# Fitting a Small Binder to a Greasy Helix and a Charged Strand

The target is a carboxypeptidase regulatory-like domain-containing protein from Bacteroidales. Its binding site poses a mixed chemical problem. One part is a helix lined with leucine and phenylalanine, which calls for nonpolar partners. Beside it runs a strand of alternating charges, which calls for opposite charges and backbone pairing. A third part, built from proline, tyrosine and tryptophan, offers flat surfaces to pack against. The binder is an 85-residue protein that must satisfy all three at once.

Every structure here is a computer model, and each effect comes from comparing predicted interfaces, not from a laboratory measurement.

Target sequence: MKTSKLFTAFLAILGFQTQSCTEVEEAPDEYGCPYTTFKTNGTVQDENGNKIKGAEVNVNINVIIEREDSTGATHNDTIGQFNKASVSDKKGNYEVAMRGDGYGKFYYEVITNKDGYEPDTIRKEVQSKDLEHLKEGTWGTILKNKIDIVLKKK

Starting binder, the first working design: SEPWIYYIFDKDGELLKPRAYDDPIKFLYKMIKDALDFIEKEGMDVVAVLYRDPNGKKTFFPIPKEKREKLKKFLEVLKKEIENQ

Here is the predicted structure of the unmutated complex.
């Protein structure tokens, strides 16, 4: 606890203007805080290529980072987990967008459900550098991941 | 037992994979050293640093190249502190 206040004091002594970051949707300023928006989109089809309307697509993203412990040993740690769902439209398109923390390595788990079809689960590990990056404001980044889904009839 | 985490950016986005540390002094040293390396070795005019403490509180600040000398002096202090651990 006190260590974080000491860091802020150190930065002030060095002449830095620090900004505490909050999850506030107010108008950005010159030093608005960095944020990451995870956009996952694609199509939902059957095995014949027919588009499927009304499929619930649930996207779960784990953010994984290398962590060095006090002994100097490193291991991977999950520092964030985000999930949100959307429903495919009449063209079979879906999009899930959610604000999240950080960059790094992402573990995506996409679970799709529609009555009459077997549930589908896609698991994909990606690096932030391998995703499409779009700017949003001064410090905002949209990380886009296209994931197409094929459902099998029960 | 949550770690300290830092991120370094320029105007085009993320400059390196985020790093996490349990030791706060080593964290501060590595964060400042990486930022300074981008300024001096990659010739950048400014980098931005975001860090997250063990309680999840985030702090954001830009580092312009004009702070190079102050940062170098600060790194020397941090390095000695690590060596005394």
């Amino acid at each position: 606890m006190k260590t974080s206040k000491l860091f802020t004091a150190f930065l002030a002594i060095l002449g830095f203007q620090t900004q505490s970051c909050t999850e506030v949707e107010e108008a950005p300023d010159e030093y608005g805080c960095p944020y990451t928006t995870f956009k996952t989109n694609g199509t939902v089809q059957d095995e014949n290529g027919n588009k499927i309307k009304g499929a619930e697509v649930n996207v779960n993203i784990n953010v994984i980072i290398e962590r060095e412990d006090s002994t100097g040993a490193t291991h991977n740690d999950t520092i964030g987990q985000f999930n949100k769902a959307s429903v495919s439209d009449k063209k079979g398109n879906y999009e899930v967008a959610m604000r999240g923390d950080g960059y790094g390595k992402f573990y995506y788990e996409v679970i799709t459900n529609k009555d009459g079809y077997e549930p589908d689960t896609i698991r994909k590990e990606v690096q932030s550098k391998d995703l499409e990056h779009l700017k949003e404001g001064t410090w905002g980044t949209i990380l886009k991941n296209k994931i197409d889904i094929v459902l099998k009839k029960k | 037992s949550e770690p300290w985490i830092y991120y370094i950016f320029d105007k085009d986005g993320e400059l390196l994979k985020p790093r996490a540390y349990d030791d706060p002094i080593k964290f501060l040293y590595k964060m400042i050293k990486d930022a300074l390396d981008f300024i001096e070795k990659e010739g950048m005019d400014v980098v931005a640093v975001l860090y997250r403490d063990p309680n999840g509180k985030k702090t954001f600040f830009p580092i312009p190249k004009e702070k190079r000398e102050k940062l170098k002096k600060f790194l020397e202090v941090l390095k000695k502190e690590i060596e005394n651990q």

## First strand and second helix

The first step pairs two swaps in the binder, proline 3 to glutamine and phenylalanine 9 to tryptophan. With both in place, the binder's predicted hold on the target loosens. Residue 3 lies in the leading loop, where glutamine still packs on target Arg67 and adds a hydrogen bond to Asp77. On strand one, Phe9 rests on target Pro34 and Trp139; Trp9 keeps Pro34 but trades Trp139 for Tyr103. The bulkier ring may fit this spot less well, though the pair can't be separated. The working design stays as it was.

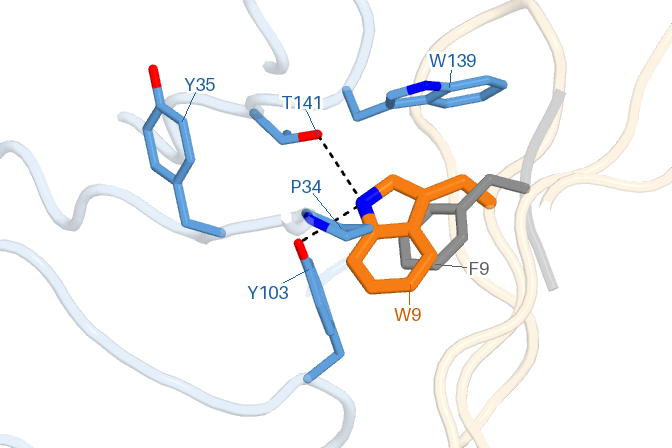
Phenylalanine 9 to tryptophan, with the old side chain in gray, the new one in orange and target residues including Pro34, Tyr103 and Trp139 in blue. The close-ups each come from a single predicted structure, whose polar contacts are dashed; the text follows the consensus of the predictions, so the two can differ.

Next comes phenylalanine 74 to methionine, on helix two. The predicted affinity of this variant, set against the working design, comes out about even. Phe74 packs on target Phe10 and Leu14; Met74 keeps both and also reaches Phe7 and Leu11. Both side chains are large and nonpolar, which may be all this greasy surface asks for. The swap is not carried forward.

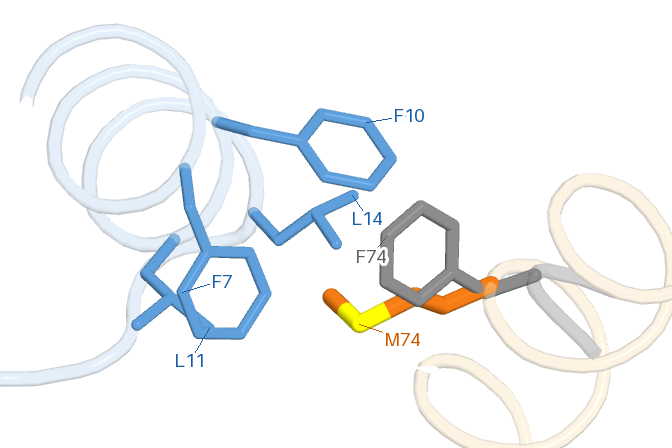
Phenylalanine 74 to methionine, beside target Phe7, Phe10, Leu11 and Leu14.

One helical turn earlier, the swap is leucine 71 to methionine. After it, the binder is expected to show rough parity in affinity with the working design. Both residues pack on target Phe16, and no other contact changes. Leucine and methionine are similar in size and polarity, a likely reason for the small effect. Leucine stays.

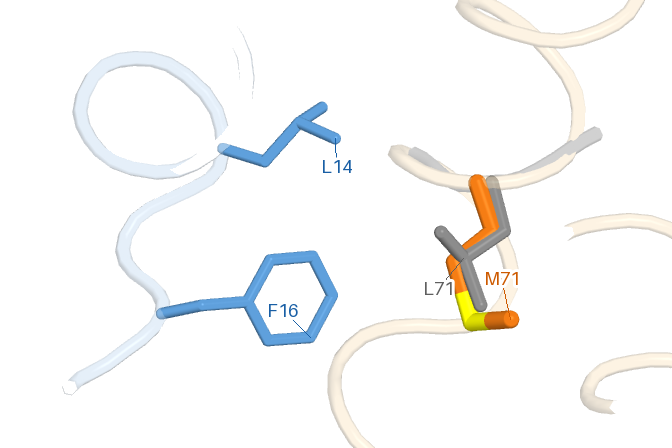
Leucine 71 to methionine, beside target Leu14 and Phe16.

A change is made back on strand one: phenylalanine 9 to leucine. The predicted outcome for binding is no clear change. Leu9 still packs on target Pro34 but no longer touches Trp139, while the binder's Lys70 gains a hydrogen bond to the backbone of Leu14. A nonpolar side chain against Pro34 may be enough here. Phenylalanine remains in the working design.

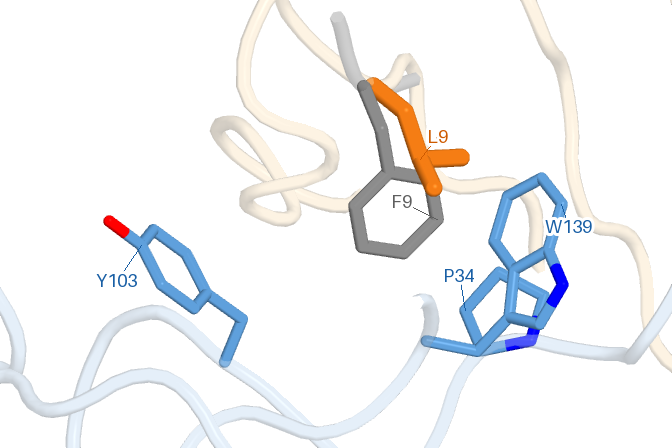
Phenylalanine 9 to leucine, beside target Pro34, Tyr103 and Trp139.

## Fourth strand and first strand

On strand four, the swap is phenylalanine 61 to valine. With it, the binder's predicted hold on the target tightens. Phe61 packs on target Leu11, Phe16 and Thr18; Val61 keeps Thr18 and turns to Phe10 and Leu14. Nearby, the binder's Ile25 and Leu28 now reach target Leu6, while Trp4 lets go of Thr3 and Ser4. The smaller side chain may leave room for its neighbors to settle against the helix. Valine 61 is carried forward.

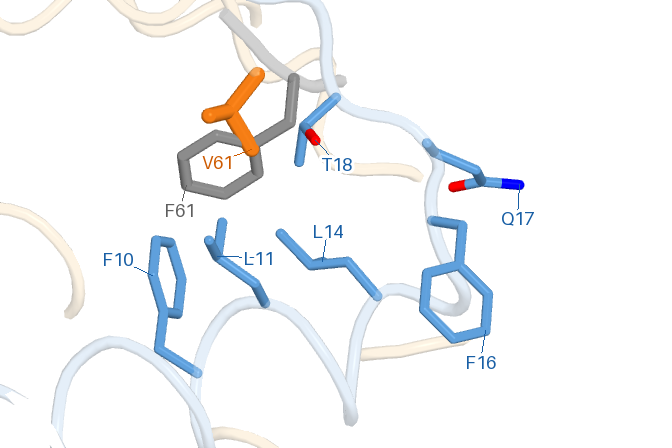
Phenylalanine 61 to valine, beside target residues including Phe10, Leu11, Leu14, Phe16 and Thr18.

Strand one is changed again, this time tyrosine 7 to aspartate. The predicted affinity of the variant falls far behind the working design. Tyr7 packs on target Gly102, whereas Asp7 sits against Tyr103. Around it, the binder's Ile5 moves from Ile65 to Tyr103, and Glu14 loses its packing on Tyr103. Aspartate is small and charged, so it probably can't replace the broad aromatic surface of tyrosine. Tyrosine stays.

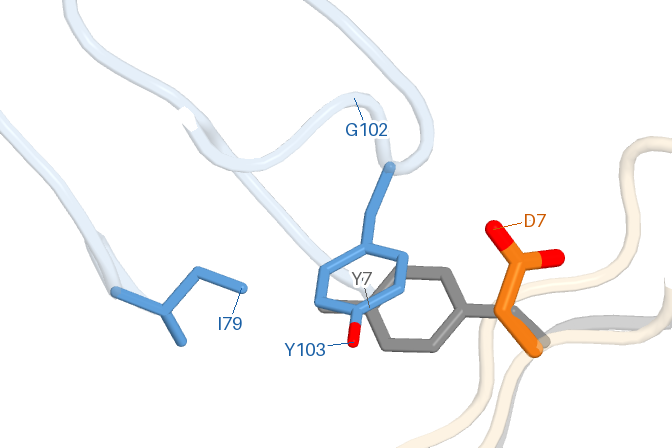
Tyrosine 7 to aspartate, beside target Ile79, Gly102 and Tyr103.

## First helix, third strand and second strand

Two swaps arrive together, lysine 26 to isoleucine on helix one and alanine 48 to serine on strand three. After them, the binder is expected to show a gain in affinity over the working design. Lys26 forms a salt bridge with target Glu68, which Ile26 hardly meets; Ser48 keeps alanine's packing on Trp139. Elsewhere, the binder's Leu15 gains Tyr103 and Leu50 gains Pro34, but Lys11 loses Trp139. These contacts don't settle why the pair helps, or which swap matters. Both are carried forward.

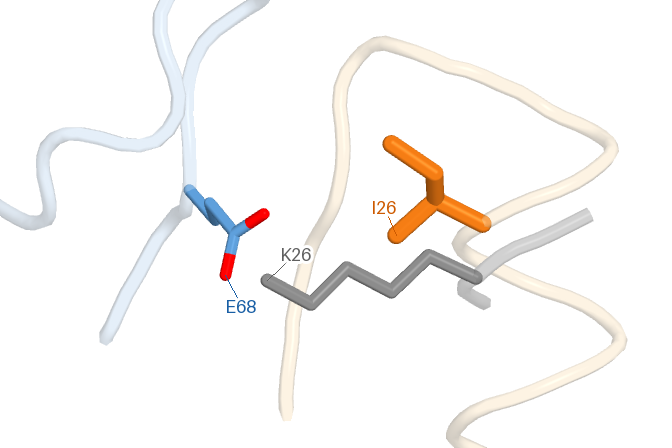
Lysine 26 to isoleucine, beside target Glu68.

A change is made on strand two: proline 18 to glutamate. The predicted outcome for binding is an improvement. Pro18 packs on target Ile65; Glu18 keeps that contact and adds a hydrogen bond from its side chain to the backbone of Lys105. The neighboring Arg19 also gains a salt bridge with target Glu68. Glutamate's polar end may help because it offers a bond that proline's side chain cannot. Glutamate 18 joins the working design.

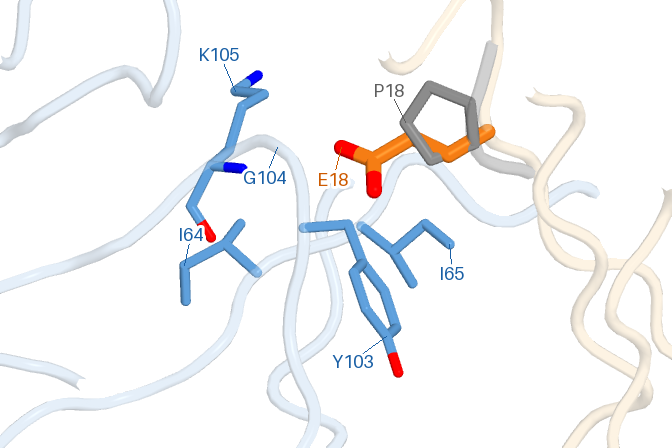
Proline 18 to glutamate, beside target Ile64, Ile65, Tyr103, Gly104 and Lys105.

## Second helix

On helix two, the swap is lysine 70 to isoleucine. With it, the predicted hold of the binder is essentially unchanged. Both side chains pack on target Ile13, and nothing else shifts. Much of lysine's side chain is already hydrocarbon, so isoleucine may add little. Lysine is retained.

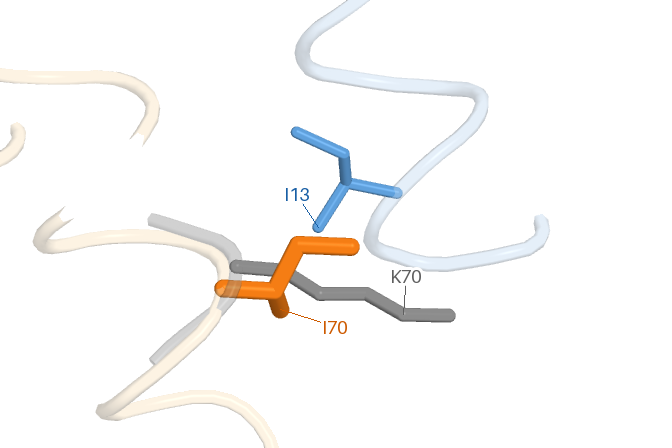
Lysine 70 to isoleucine, beside target Ile13.

Further along the same helix, the swap is leucine 78 to phenylalanine. The variant's predicted affinity, set against the working design, comes out about level. Both residues pack on target Leu6, but with phenylalanine in place the binder's Ile25 loses its own contact there. Any benefit from the larger ring may be offset by that loss. Leucine stays.

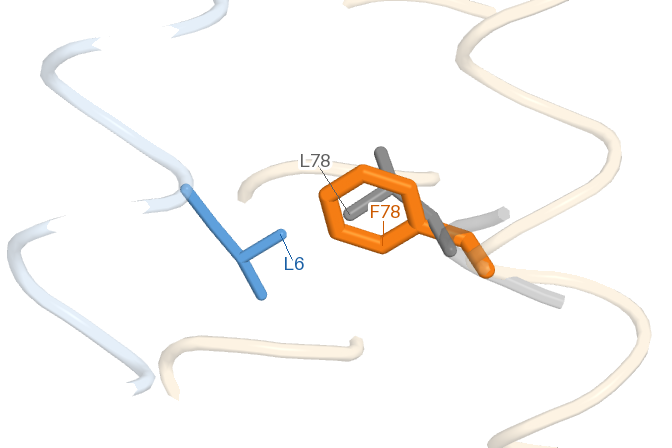
Leucine 78 to phenylalanine, beside target Leu6.

## Second strand and leading loop

This step combines glutamate 18 to glutamine with proline 64 to threonine on strand four. After both, the binder is expected to show a loss in affinity relative to the working design. Gln18 still packs on target Ile65, but its hydrogen bond moves from the backbone of Lys105 to that of Tyr103. Pro64 only grazes Leu14, and Thr64 has no lasting contact. Losing glutamate's negative charge may hurt, but the pairing leaves that uncertain. Neither swap is kept.

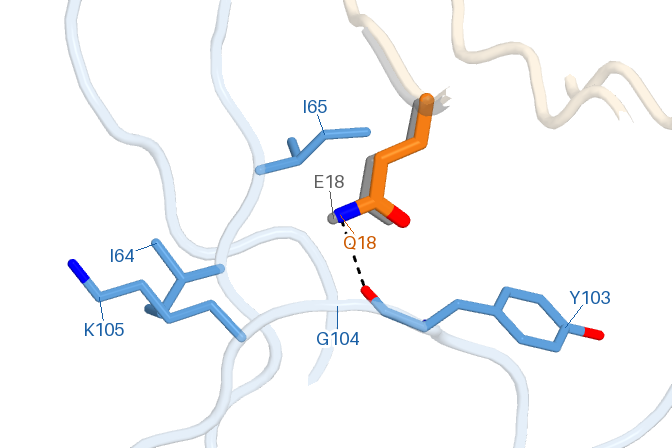
Glutamate 18 to glutamine, beside target Ile64, Ile65, Tyr103, Gly104 and Lys105.

A double change is made to the binder: proline 3 to glutamate and leucine 28 to isoleucine on helix one. The predicted outcome for binding is no clear change. Glu3 gains a salt bridge with target Arg67 but also sits near the like-charged Asp77, and the backbone hydrogen bond from Ser1 to Arg67 disappears. Ile28 keeps Phe7 and Phe10 but loses Leu6. At position 3, attraction and repulsion may partly cancel. The working design is unaltered.

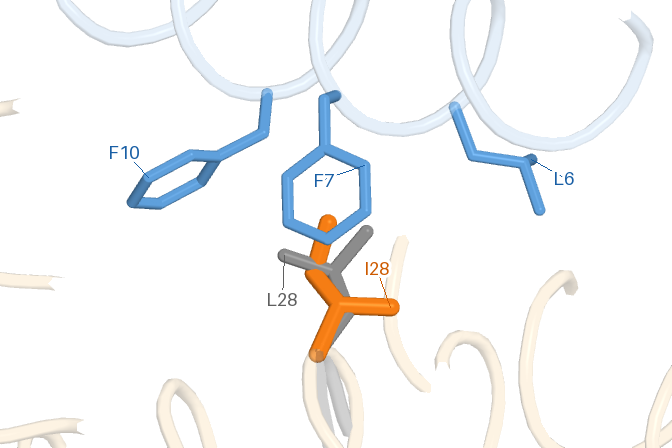
Leucine 28 to isoleucine, beside target Leu6, Phe7 and Phe10.

## Fourth strand and first helix

At the start of strand four, the swap is lysine 58 to proline. With it, the binder's predicted hold stays about the same. Lys58 pairs backbone to backbone with target Cys21 and forms a salt bridge with Asp101. Pro58 has neither, packing instead on Cys21 and Thr22. The contacts don't explain why so little is lost; perhaps the salt bridge, exposed to water, contributes little. Lysine remains.

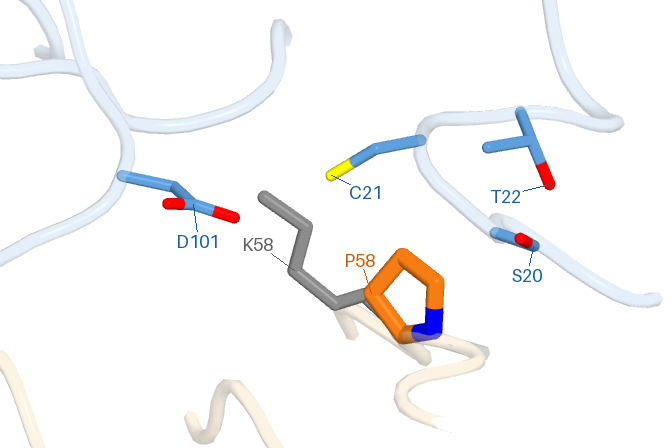
Lysine 58 to proline, beside target Ser20, Cys21, Thr22 and Asp101.

On helix one, the swap is phenylalanine 27 to methionine. The predicted affinity of this variant is close to even with the working design. Both side chains pack on target Phe7. The binder's Pro24 joins them there, while Arg19 loses its packing on Glu66. As both residues are large and nonpolar, either may serve. Phenylalanine stays.

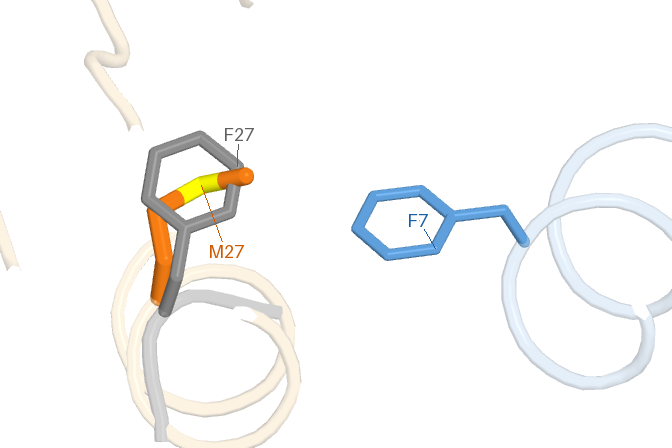
Phenylalanine 27 to methionine, beside target Phe7.

Back on strand four, the swap is phenylalanine 60 to histidine. After it, the binder is expected to show approximate parity in affinity with the working design. His60 keeps target Pro34 and Trp139, loses Cys33, and adds Cys21, Tyr31 and a hydrogen bond to the backbone of Gly32. Meanwhile the binder's Phe9 and Ser48 both lose Trp139. The new polar contact may be balanced by that lost packing. Phenylalanine is kept.

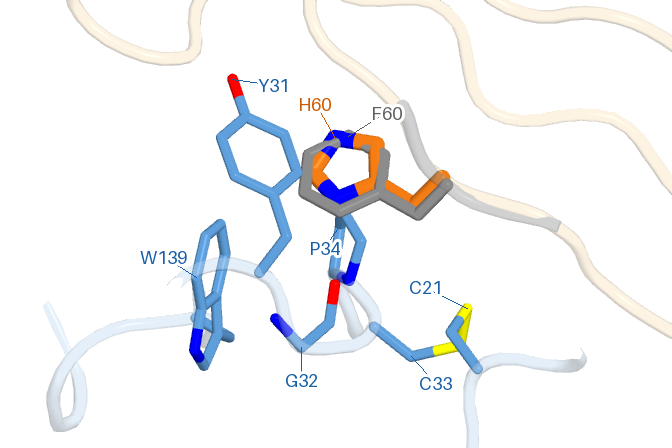
Phenylalanine 60 to histidine, beside target Cys21, Tyr31, Gly32, Cys33, Pro34 and Trp139.

A change is made on helix one: isoleucine 25 to leucine. The predicted outcome for binding is no clear change. Ile25 packs on target Leu6, while Leu25 only brushes Leu6 and Thr3. The two side chains have the same size and polarity, which may be why the weaker contact costs little. Isoleucine stays.

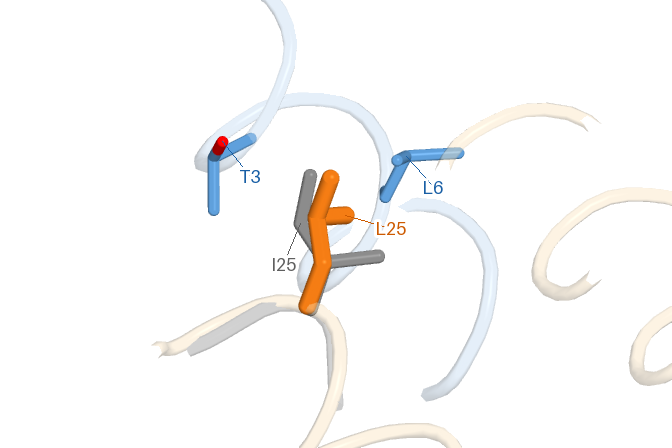
Isoleucine 25 to leucine, beside target Thr3 and Leu6.

On strand four, the swap is proline 62 to alanine. With it, the binder's predicted hold is roughly unchanged. Pro62 packs on target Phe16; the smaller Ala62 just grazes Leu14. The binder's Thr59 and Val61 each pick up Thr18, which may make up for the lost packing. Proline remains.

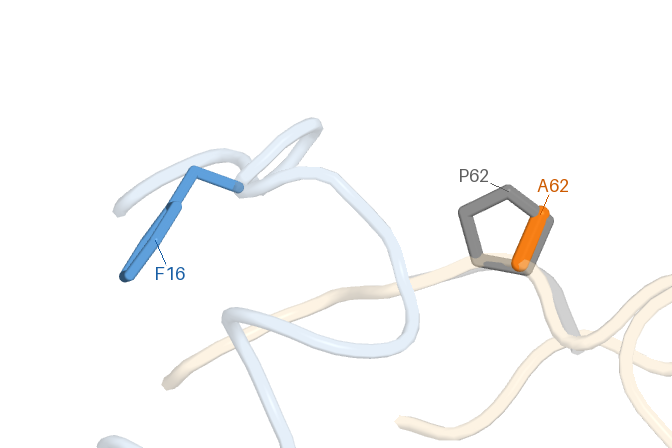
Proline 62 to alanine, beside target Phe16.

## The assembled interface

The best design overall carries four swaps: phenylalanine 61 to valine, lysine 26 to isoleucine, alanine 48 to serine and proline 18 to glutamate. Its predicted affinity is far better than the starting binder's. Whether it binds in reality is unknown.

Final binder: SEPWIYYIFDKDGELLKERAYDDPIIFLYKMIKDALDFIEKEGMDVVSVLYRDPNGKKTFVPIPKEKREKLKKFLEVLKKEIENQ

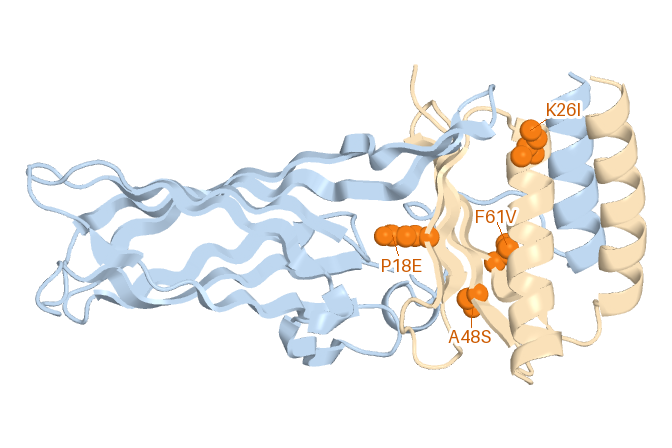
The whole final complex, with the target in pale blue, the binder in pale orange and the side chains that differ from the start as orange spheres.

## What this target wants from a binder

Against the target's greasy helix, the predictions favor nonpolar side chains at binder positions 25, 27, 28, 71, 74 and 78. Exact shape seems to matter little there, since similar nonpolar swaps come out about even. Position 61 is more particular: compact valine is favored over phenylalanine.

Near target Tyr103, the clearest warning is at position 7: keep tyrosine and avoid aspartate. Position 9 accepts phenylalanine or leucine, while tryptophan is doubtful, having been tried only alongside another swap.

Along the charged strand, glutamate at position 18 is favored over proline, and probably over glutamine, though that comparison was also paired. In the final model, the binder's Arg19 and Asp22 form salt bridges with target residues of opposite charge, and Ala20 pairs through its backbone; none of these three was tested by a swap. More charge is not always better. Isoleucine 26 and serine 48 are favored only as a pair, despite a lost salt bridge, and removing the one at position 58 costs little. The predictions favor matching each patch's chemistry, then judging a swap by its whole neighborhood, not by one added contact.